Engineer: The target is a DUF5615 domain-containing protein from Pseudomonadota, possibly just one domain of it. Its site spans helical surface and neighboring loops, which a minibinder meets with two helices.

Target sequence: MWHPFPNLSNDEIRDLEREFKKKARFLVDENMGNDVAILLRDFGYNAIFVSEAGLTGFSDESVFAYAWKDSRIILTHDSDFLNDKQFPFSRNPGVIVLPGAEGDGSLEHAFSDLLRIVAPYGNAHIGSKIVVTQDRVWTIRGFIKAEGRHIEKRVKLKRNGEASVWKPLAP

Starting binder: SLDQQLEDFKAYISAELDIVFAQLREDVKNAKGKKDAKEHDKKAVKGINALFDEEDDYEAIIKALQ

Predicted structure:
């Protein structure tokens, strides 16, 4: 069931955004709009298209390995990256699967939402697989190798900027 | 230090991957059509997977040092 998520102050959000922009690097998949990497760079992010990396026409496996090598989070509409056998968490650069172009169309909102989701979990965006739905639900899957187990968190963002986190009922 | 060992490991794998991607870009450039390019990519992926299979031993060693 959904529980309120503590809100960050405007100053805390601004500080997290500054630190995230310094460290986050993105690889924008071919199935994204051709202006996505340009838009991200205009907002101050380090982002490139797969074509700029010389990866046009390469398989998803090759793109996944390149992204790991170059420390870039993959932004894509392609759910194939969610297959954990083909794209193992042990060498996962980070993947964000965004809804298609028919959804809420503002990338600016998606990245503002990302900051509100990622910041409370520290480095959870590194090595995670993230699915964003049309109704702004963020499903964040990770793997804790030391414990040999997967983790999953779900966060919902409302239009007013309030966040809710999904917690299963305690056993 | 553990942080330095992890950085050294990533640098090693990244250097090997740089070689793989340089070769793959050249093979795709010289490929005789789309099917041939995909066969080169499949071979590159097998090499990438083999490289990371060796990585599992390195991670086990790092974990044991914690």
């Amino acid at each position: 069931m959904w529980h309120p998520f503590p809100n960050l102050s405007n100053d805390e959000i601004r500080d997290l955004e500054r630190e995230f922009k310094k460290k986050a690097r993105f690889l924008v998949d071919e199935n994204m709009g051709n202006d996505v990497a340009i838009l991200l760079r205009d907002f101050g992010y380090n982002a490139i298209f797969v074509s700029e990396a010389g990866l046009t026409g390469f398989s998803d496996e090759s793109v996944f390995a390149y992204a790991w090598k170059d420390s870039r989070i993959i932004l894509t509409h392609d759910s194939d990256f969610l297959n954990d056998k083909q794209f193992p968490f042990s060498r996962n650069p980070g993947v964000i699967v965004l809804p298609g172009a028919e959804g809420d169309g503002s990338l600016e909102h998606a990245f503002s939402d990302l900051l509100r989701i990622v910041a409370p979990y520290g480095n959870a965006h590194i090595g995670s697989k993230i699915v964003v739905t049309q109704d702004r639900v963020w499903t964040i899957r990770g793997f804790i190798k030391a414990e040999g187990r997967h983790i999953e968190k779900r966060v919902k963002l409302k239009r007013n900027g309030e966040a809710s986190v999904w917690k299963p009922l305690a056993p | 230090s553990l942080d330095q060992q992890l950085e050294d490991f990533k640098a090693y794998i990244s250097a090997e991957l740089d070689i793989v991607f340089a070769q793959l870009r050249e093979d795709v450039k010289n490929a005789k059509g789309k099917k041939d390019a995909k066969e080169h990519d499949k071979k590159a992926v097998k090499g990438i997977n083999a490289l990371f299979d060796e990585e599992d031993d390195y991670e086990a060693i790092i974990k044991a040092l914690q």

Analyst: Every structure here is predicted, and every verdict on binding is computed from those modelled interfaces rather than measured. Each round mutates the baseline, the best binder so far.

Engineer: We begin with phenylalanine in place of Leu17, which sits on the binder's first helix against target Trp68 and Lys69. What happens?

Analyst: Predicted affinity decreases sharply. No reliable binding arrangement emerges, perhaps because the rigid ring is too bulky here.

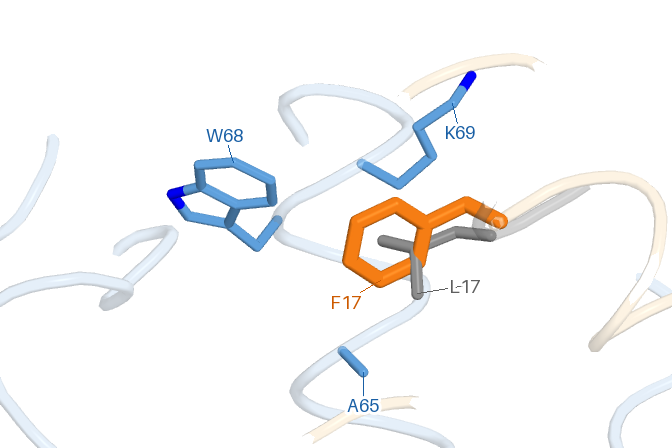
Phenylalanine (orange) in place of Leu17 (gray), with target Ala65, Trp68 and Lys69 (blue). Each close-up shows one of several predicted models, with close polar atoms joined by dashes; the text follows the consensus of the predictions, so the two can differ.

Engineer: What about alanine in place of Asp41, a second-helix residue that hydrogen-bonds to target Ser59 and Ser62?

Analyst: That is a large predicted loss, and the binder's placement becomes uncertain. A methyl group cannot hydrogen-bond, so a polar anchor is probably gone.

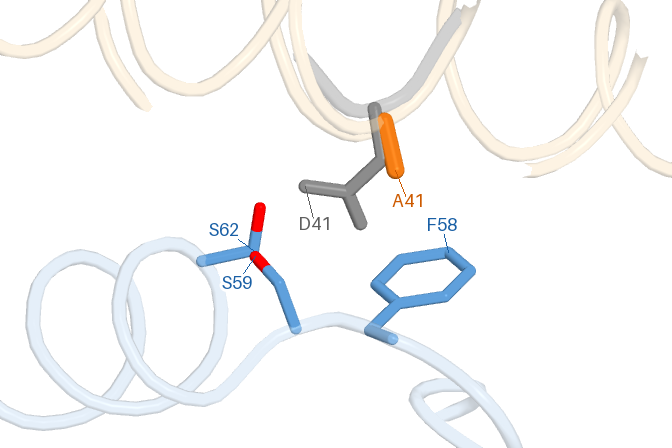
Alanine in place of Asp41, overlaid on the earlier pose with target Phe58, Ser59 and Ser62.

Engineer: Take leucine in place of Phe21 and lysine in place of Arg25. The ring touches target Leu55, Phe58, Ser62, Ala65 and Tyr66; the arginine touches target Phe58 and hydrogen-bonds to the backbone of Ala53 and Gly54.

Analyst: The pair ranks far lower, with no dependable pose. Leucine offers less packing surface and lysine lacks arginine's spread of hydrogen-bond donors, so either could be responsible.

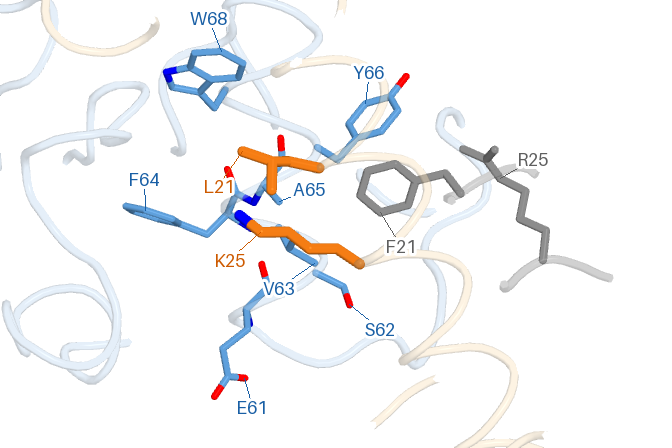
Leucine in place of Phe21 and lysine in place of Arg25, overlaid with target Glu61 through Tyr66 and Trp68.

Engineer: And phenylalanine in place of Ile48, which touches target Ala65, with serine in place of Phe52, which rests against target Trp68 and Arg91?

Analyst: It is a much poorer predicted binder and docks unconvincingly. Crowding at one position or lost packing at the other might explain it.

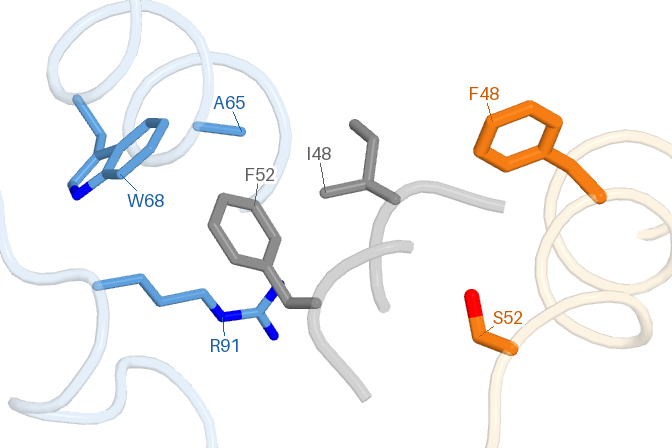
Phenylalanine in place of Ile48 and serine in place of Phe52, overlaid with target Ala65, Trp68 and Arg91.

Engineer: Binder Asp18 forms a salt bridge with target Lys69. How does isoleucine fare in its place?

Analyst: It ranks far lower. The complex is poorly defined, plausibly because nothing replaces the charge pairing.

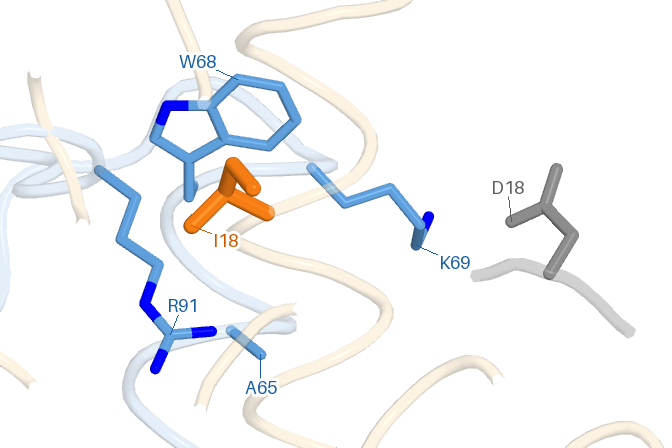
Isoleucine in place of Asp18, overlaid with target Ala65, Trp68, Lys69 and Arg91.

Engineer: What of glutamine in place of that salt-bridging Asp18, plus tyrosine in place of Val28, which touches target Phe58?

Analyst: The predicted loss is large, with no settled placement. Both replacements for Asp18 remove its charge, suggesting a shared cause, though tyrosine may contribute.

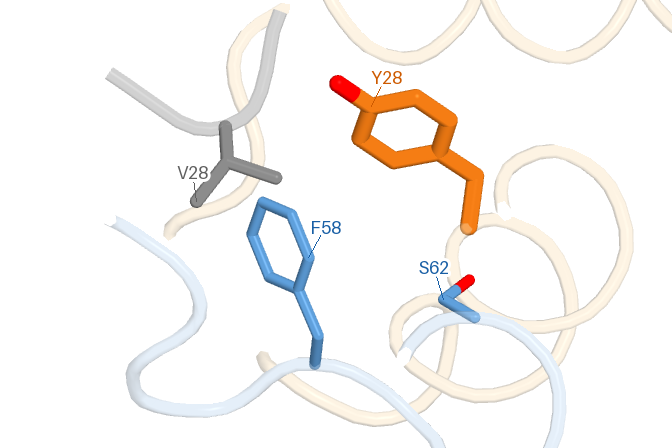
Tyrosine in place of Val28, overlaid with target Phe58 and Ser62.

Engineer: Next is isoleucine in place of Phe21, amid target Phe58, Ala65 and Tyr66, with asparagine in place of Val45, against target Glu61.

Analyst: Predicted affinity decreases greatly, and the pose is unreliable. Both mutations may weaken packing, but their effects cannot be separated.

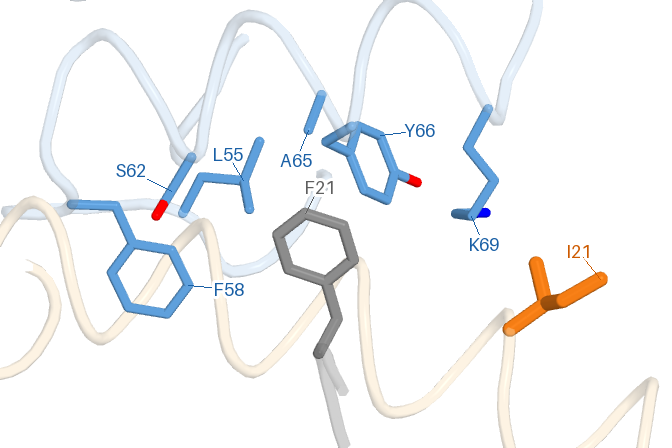
Isoleucine in place of Phe21, overlaid with target Leu55, Phe58, Ser62, Ala65, Tyr66 and Lys69.

Engineer: And alanine in place of Phe21 with proline in place of Val28? Both old residues touch target Phe58.

Analyst: That design is far inferior by the score and finds no clear fit. Alanine probably leaves a cavity, while proline may distort the helix.

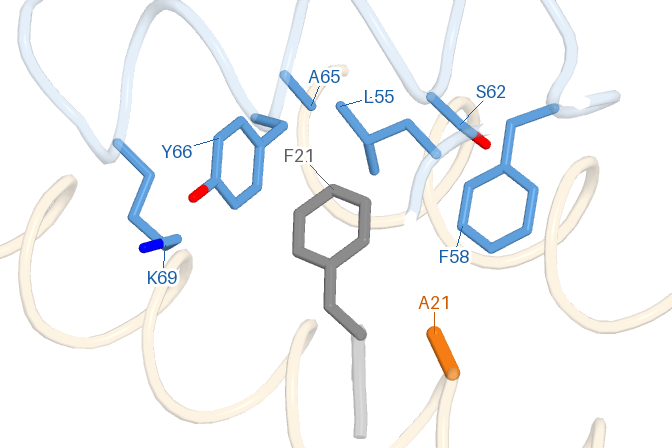
Alanine in place of Phe21, overlaid with target Leu55, Phe58, Ser62, Ala65, Tyr66 and Lys69.

Engineer: Still from the starting binder, consider phenylalanine in place of Val28, beside target Phe58, and asparagine in place of Asp41, which bonds to target Ser59 and Ser62.

Analyst: Predicted affinity increases greatly, making this the baseline. Phe28 covers target Gly57 and Phe58, while Asn41 hydrogen-bonds to the target backbone at Gly57 and Ser59. Elsewhere, the first helix adds packing against target Gly54, Ala65 and Lys69, though Phe21 leaves target Leu55. A broader ring and an amide that both donates and accepts hydrogen bonds plausibly suit this loop, but neither earns the credit alone.

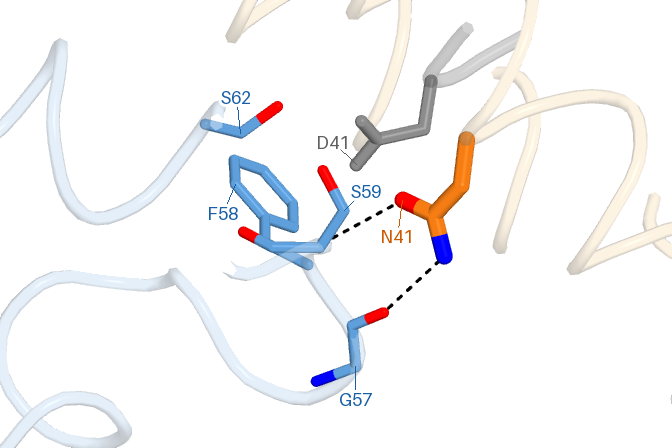
Asparagine in place of Asp41, with target Gly57, Phe58, Ser59 and Ser62.

Engineer: How about leucine in place of Lys10? The lysine lies against target Trp68, hydrogen-bonding to its backbone and to target Ser71.

Analyst: It ranks lower. Leucine keeps the tryptophan contact but loses the hydrogen bonds, which likely matters; binder Leu17 and Phe21 also shed some packing.

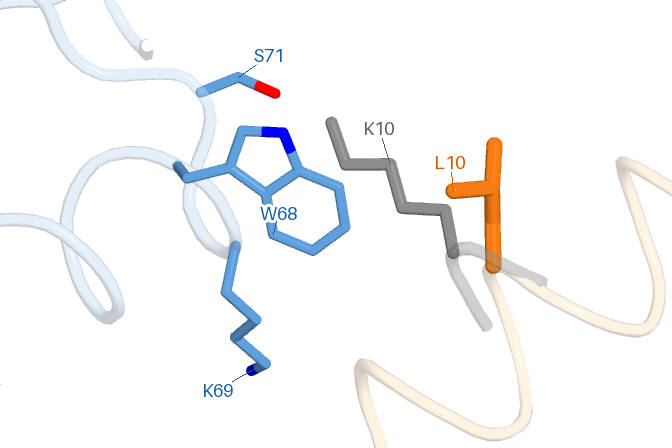
Leucine in place of Lys10, with target Trp68, Lys69 and Ser71.

Engineer: Now serine in place of Phe28, which covers target Gly57 and Phe58, and glutamine in place of Ala44, which grazes target Ser62.

Analyst: A large predicted loss follows, leaving the docking uncertain. Removing the ring may uncover the loop, or glutamine may crowd the interface.

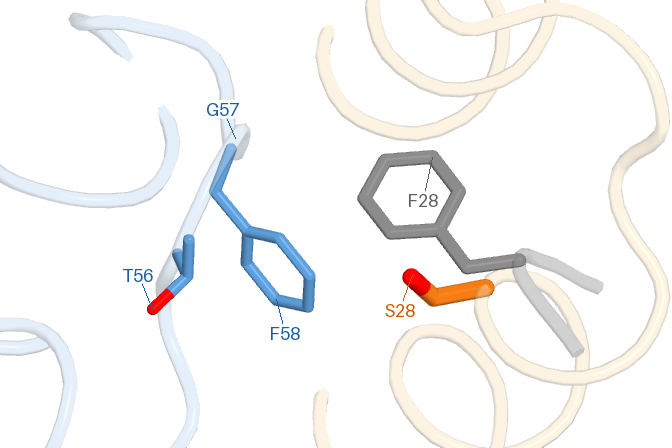
Serine in place of Phe28, with target Thr56, Gly57 and Phe58.

Engineer: What about alanine in place of Glu54, on the binder's second helix, with no lasting target contact?

Analyst: It is a better predicted binder and becomes the baseline. Ala54 makes no steady contact either, so direct interactions do not explain this. Nearby, binder Glu55 gains a salt bridge to target Arg91, and Phe52 adds a backbone hydrogen bond to that arginine and packing against target Ala65. Some first-helix packing against target Trp68 and Lys69 disappears. Alanine's preference for helices may help indirectly.

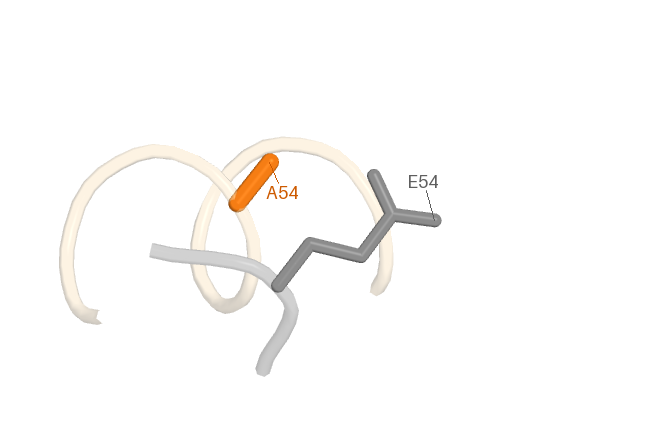
Alanine in place of Glu54, with no target residue close enough to draw.

Engineer: Take glutamate in place of Phe52, which touches target Ala65, Trp68 and Arg91, and glutamine in place of binder Asp56, which salt-bridges to that arginine.

Analyst: Together they rank far lower. Glu52 forms a salt bridge with target Arg91 but loses the alanine and tryptophan contacts, and binder Gln56 offers only a hydrogen bond to the arginine. Relocating the charge apparently cannot compensate for lost nonpolar packing.

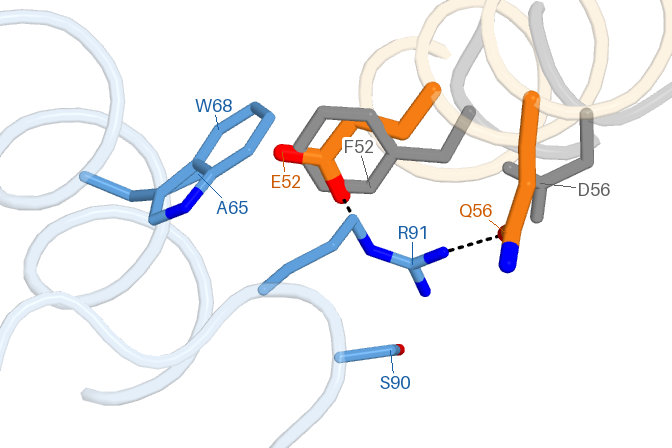
Glutamate in place of Phe52 and glutamine in place of Asp56, with target Ala65, Trp68, Ser90 and Arg91.

Engineer: Starting from those same contacts, what does valine in place of Phe52 do alone?

Analyst: Predicted affinity decreases steeply. Valine reaches target Trp68 and Arg91 but misses Ala65, and the backbone hydrogen bond vanishes. Binder Asp53 takes over Glu55's salt bridge. Being hydrophobic seems insufficient without the ring's reach.

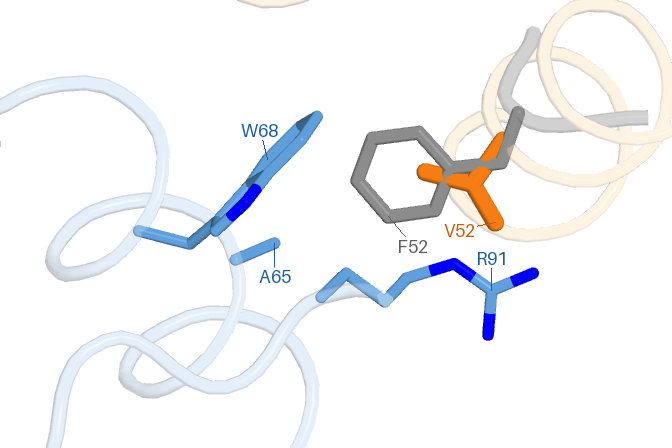
Valine in place of Phe52, with target Ala65, Trp68 and Arg91.

Engineer: And asparagine in place of Arg25, which bonds to the target backbone at Ala53 and Gly54, with tryptophan in place of Phe28, over target Gly57 and Phe58?

Analyst: This is a far poorer predicted binder. Asn25 retains only contact with target Phe58, while Trp28 lies against target Thr56 and Gly57. Asparagine is probably too short to make arginine's hydrogen bonds.

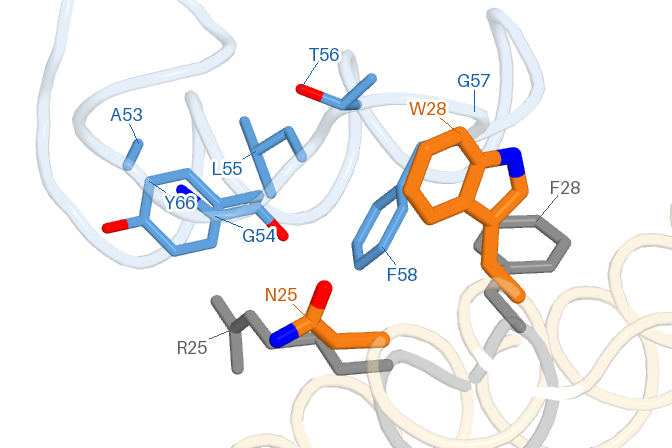
Asparagine in place of Arg25 and tryptophan in place of Phe28, with target Ala53 through Phe58 and Tyr66.

Engineer: How does glutamine fare in place of Asn41, which bonds to the target backbone at Gly57 and Ser59?

Analyst: It is far inferior by the score. Glutamine hydrogen-bonds to target Ser59 and Ser62 but misses Gly57, and binder Asp18, Phe21 and Ile48 lose some packing. The extra length may nudge the helices out of position.

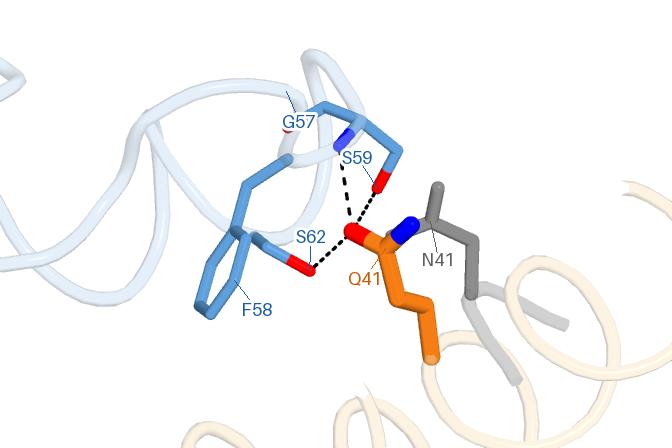
Glutamine in place of Asn41, with target Gly57, Phe58, Ser59 and Ser62.

Engineer: Consider glutamine in place of Leu17, against target Lys69, and lysine in place of Ala44, which just brushes target Ser62.

Analyst: The result is a large predicted loss without a trustworthy pose. Lost hydrophobic contact or added bulk could be to blame.

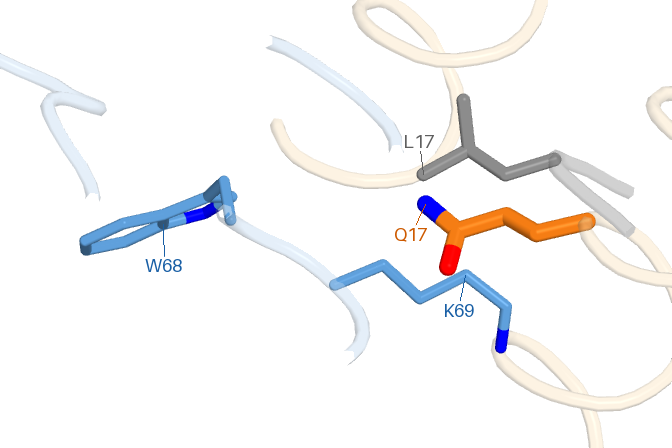
Glutamine in place of Leu17, with target Trp68 and Lys69.

Engineer: What about tryptophan alone in place of Phe28, over target Gly57 and Phe58?

Analyst: Predicted affinity is essentially unchanged, so the baseline stays. Tryptophan keeps target Gly57 and trades Phe58 for Thr56, apparently an even exchange. That points to losing Arg25 as the likely problem in the earlier pair.

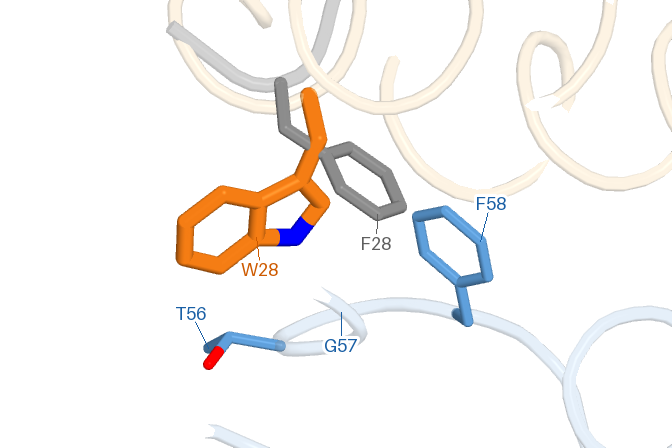
Tryptophan in place of Phe28, with target Thr56, Gly57 and Phe58.

Engineer: Which design is best overall?

Analyst: The one carrying Phe28, Asn41 and Ala54, which ranks far higher than the start and has a confidently predicted interface.

Final binder: SLDQQLEDFKAYISAELDIVFAQLREDFKNAKGKKDAKEHNKKAVKGINALFDAEDDYEAIIKALQ

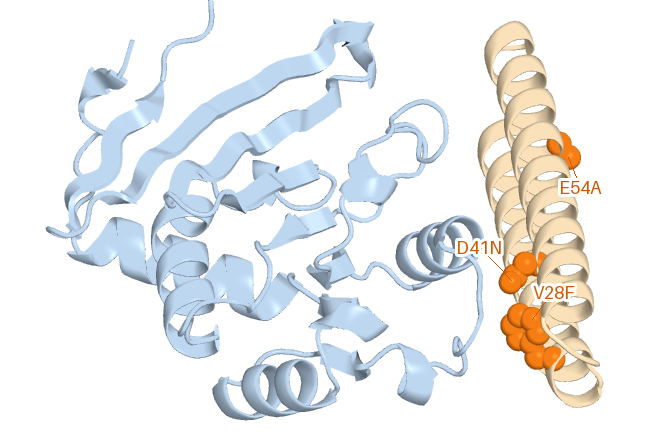
The final complex, with the target pale blue, the binder pale orange and side chains differing from the start as orange spheres.

Engineer: So what does this target want from a binder?

Analyst: Around the target's Phe58 loop, the predictions favor aromatic Phe21, long hydrogen-bonding Arg25, phenylalanine or tryptophan at binder position 28, and the short amide of Asn41. Against target Lys69, they favor aliphatic Leu17 and acidic Asp18, with Lys10 preferred over leucine nearby. Around target Trp68 and Arg91, they favor the ring of Phe52, with binder Glu55 and Asp56 pairing with the arginine and alanine at noncontacting position 54.

They disfavor a ring at binder position 17, removing the charge at 18, alanine or glutamine at 41, and a smaller side chain at 52. Shrinking 21 or 25 and enlarging 44 also look risky, though that evidence comes only from paired mutations.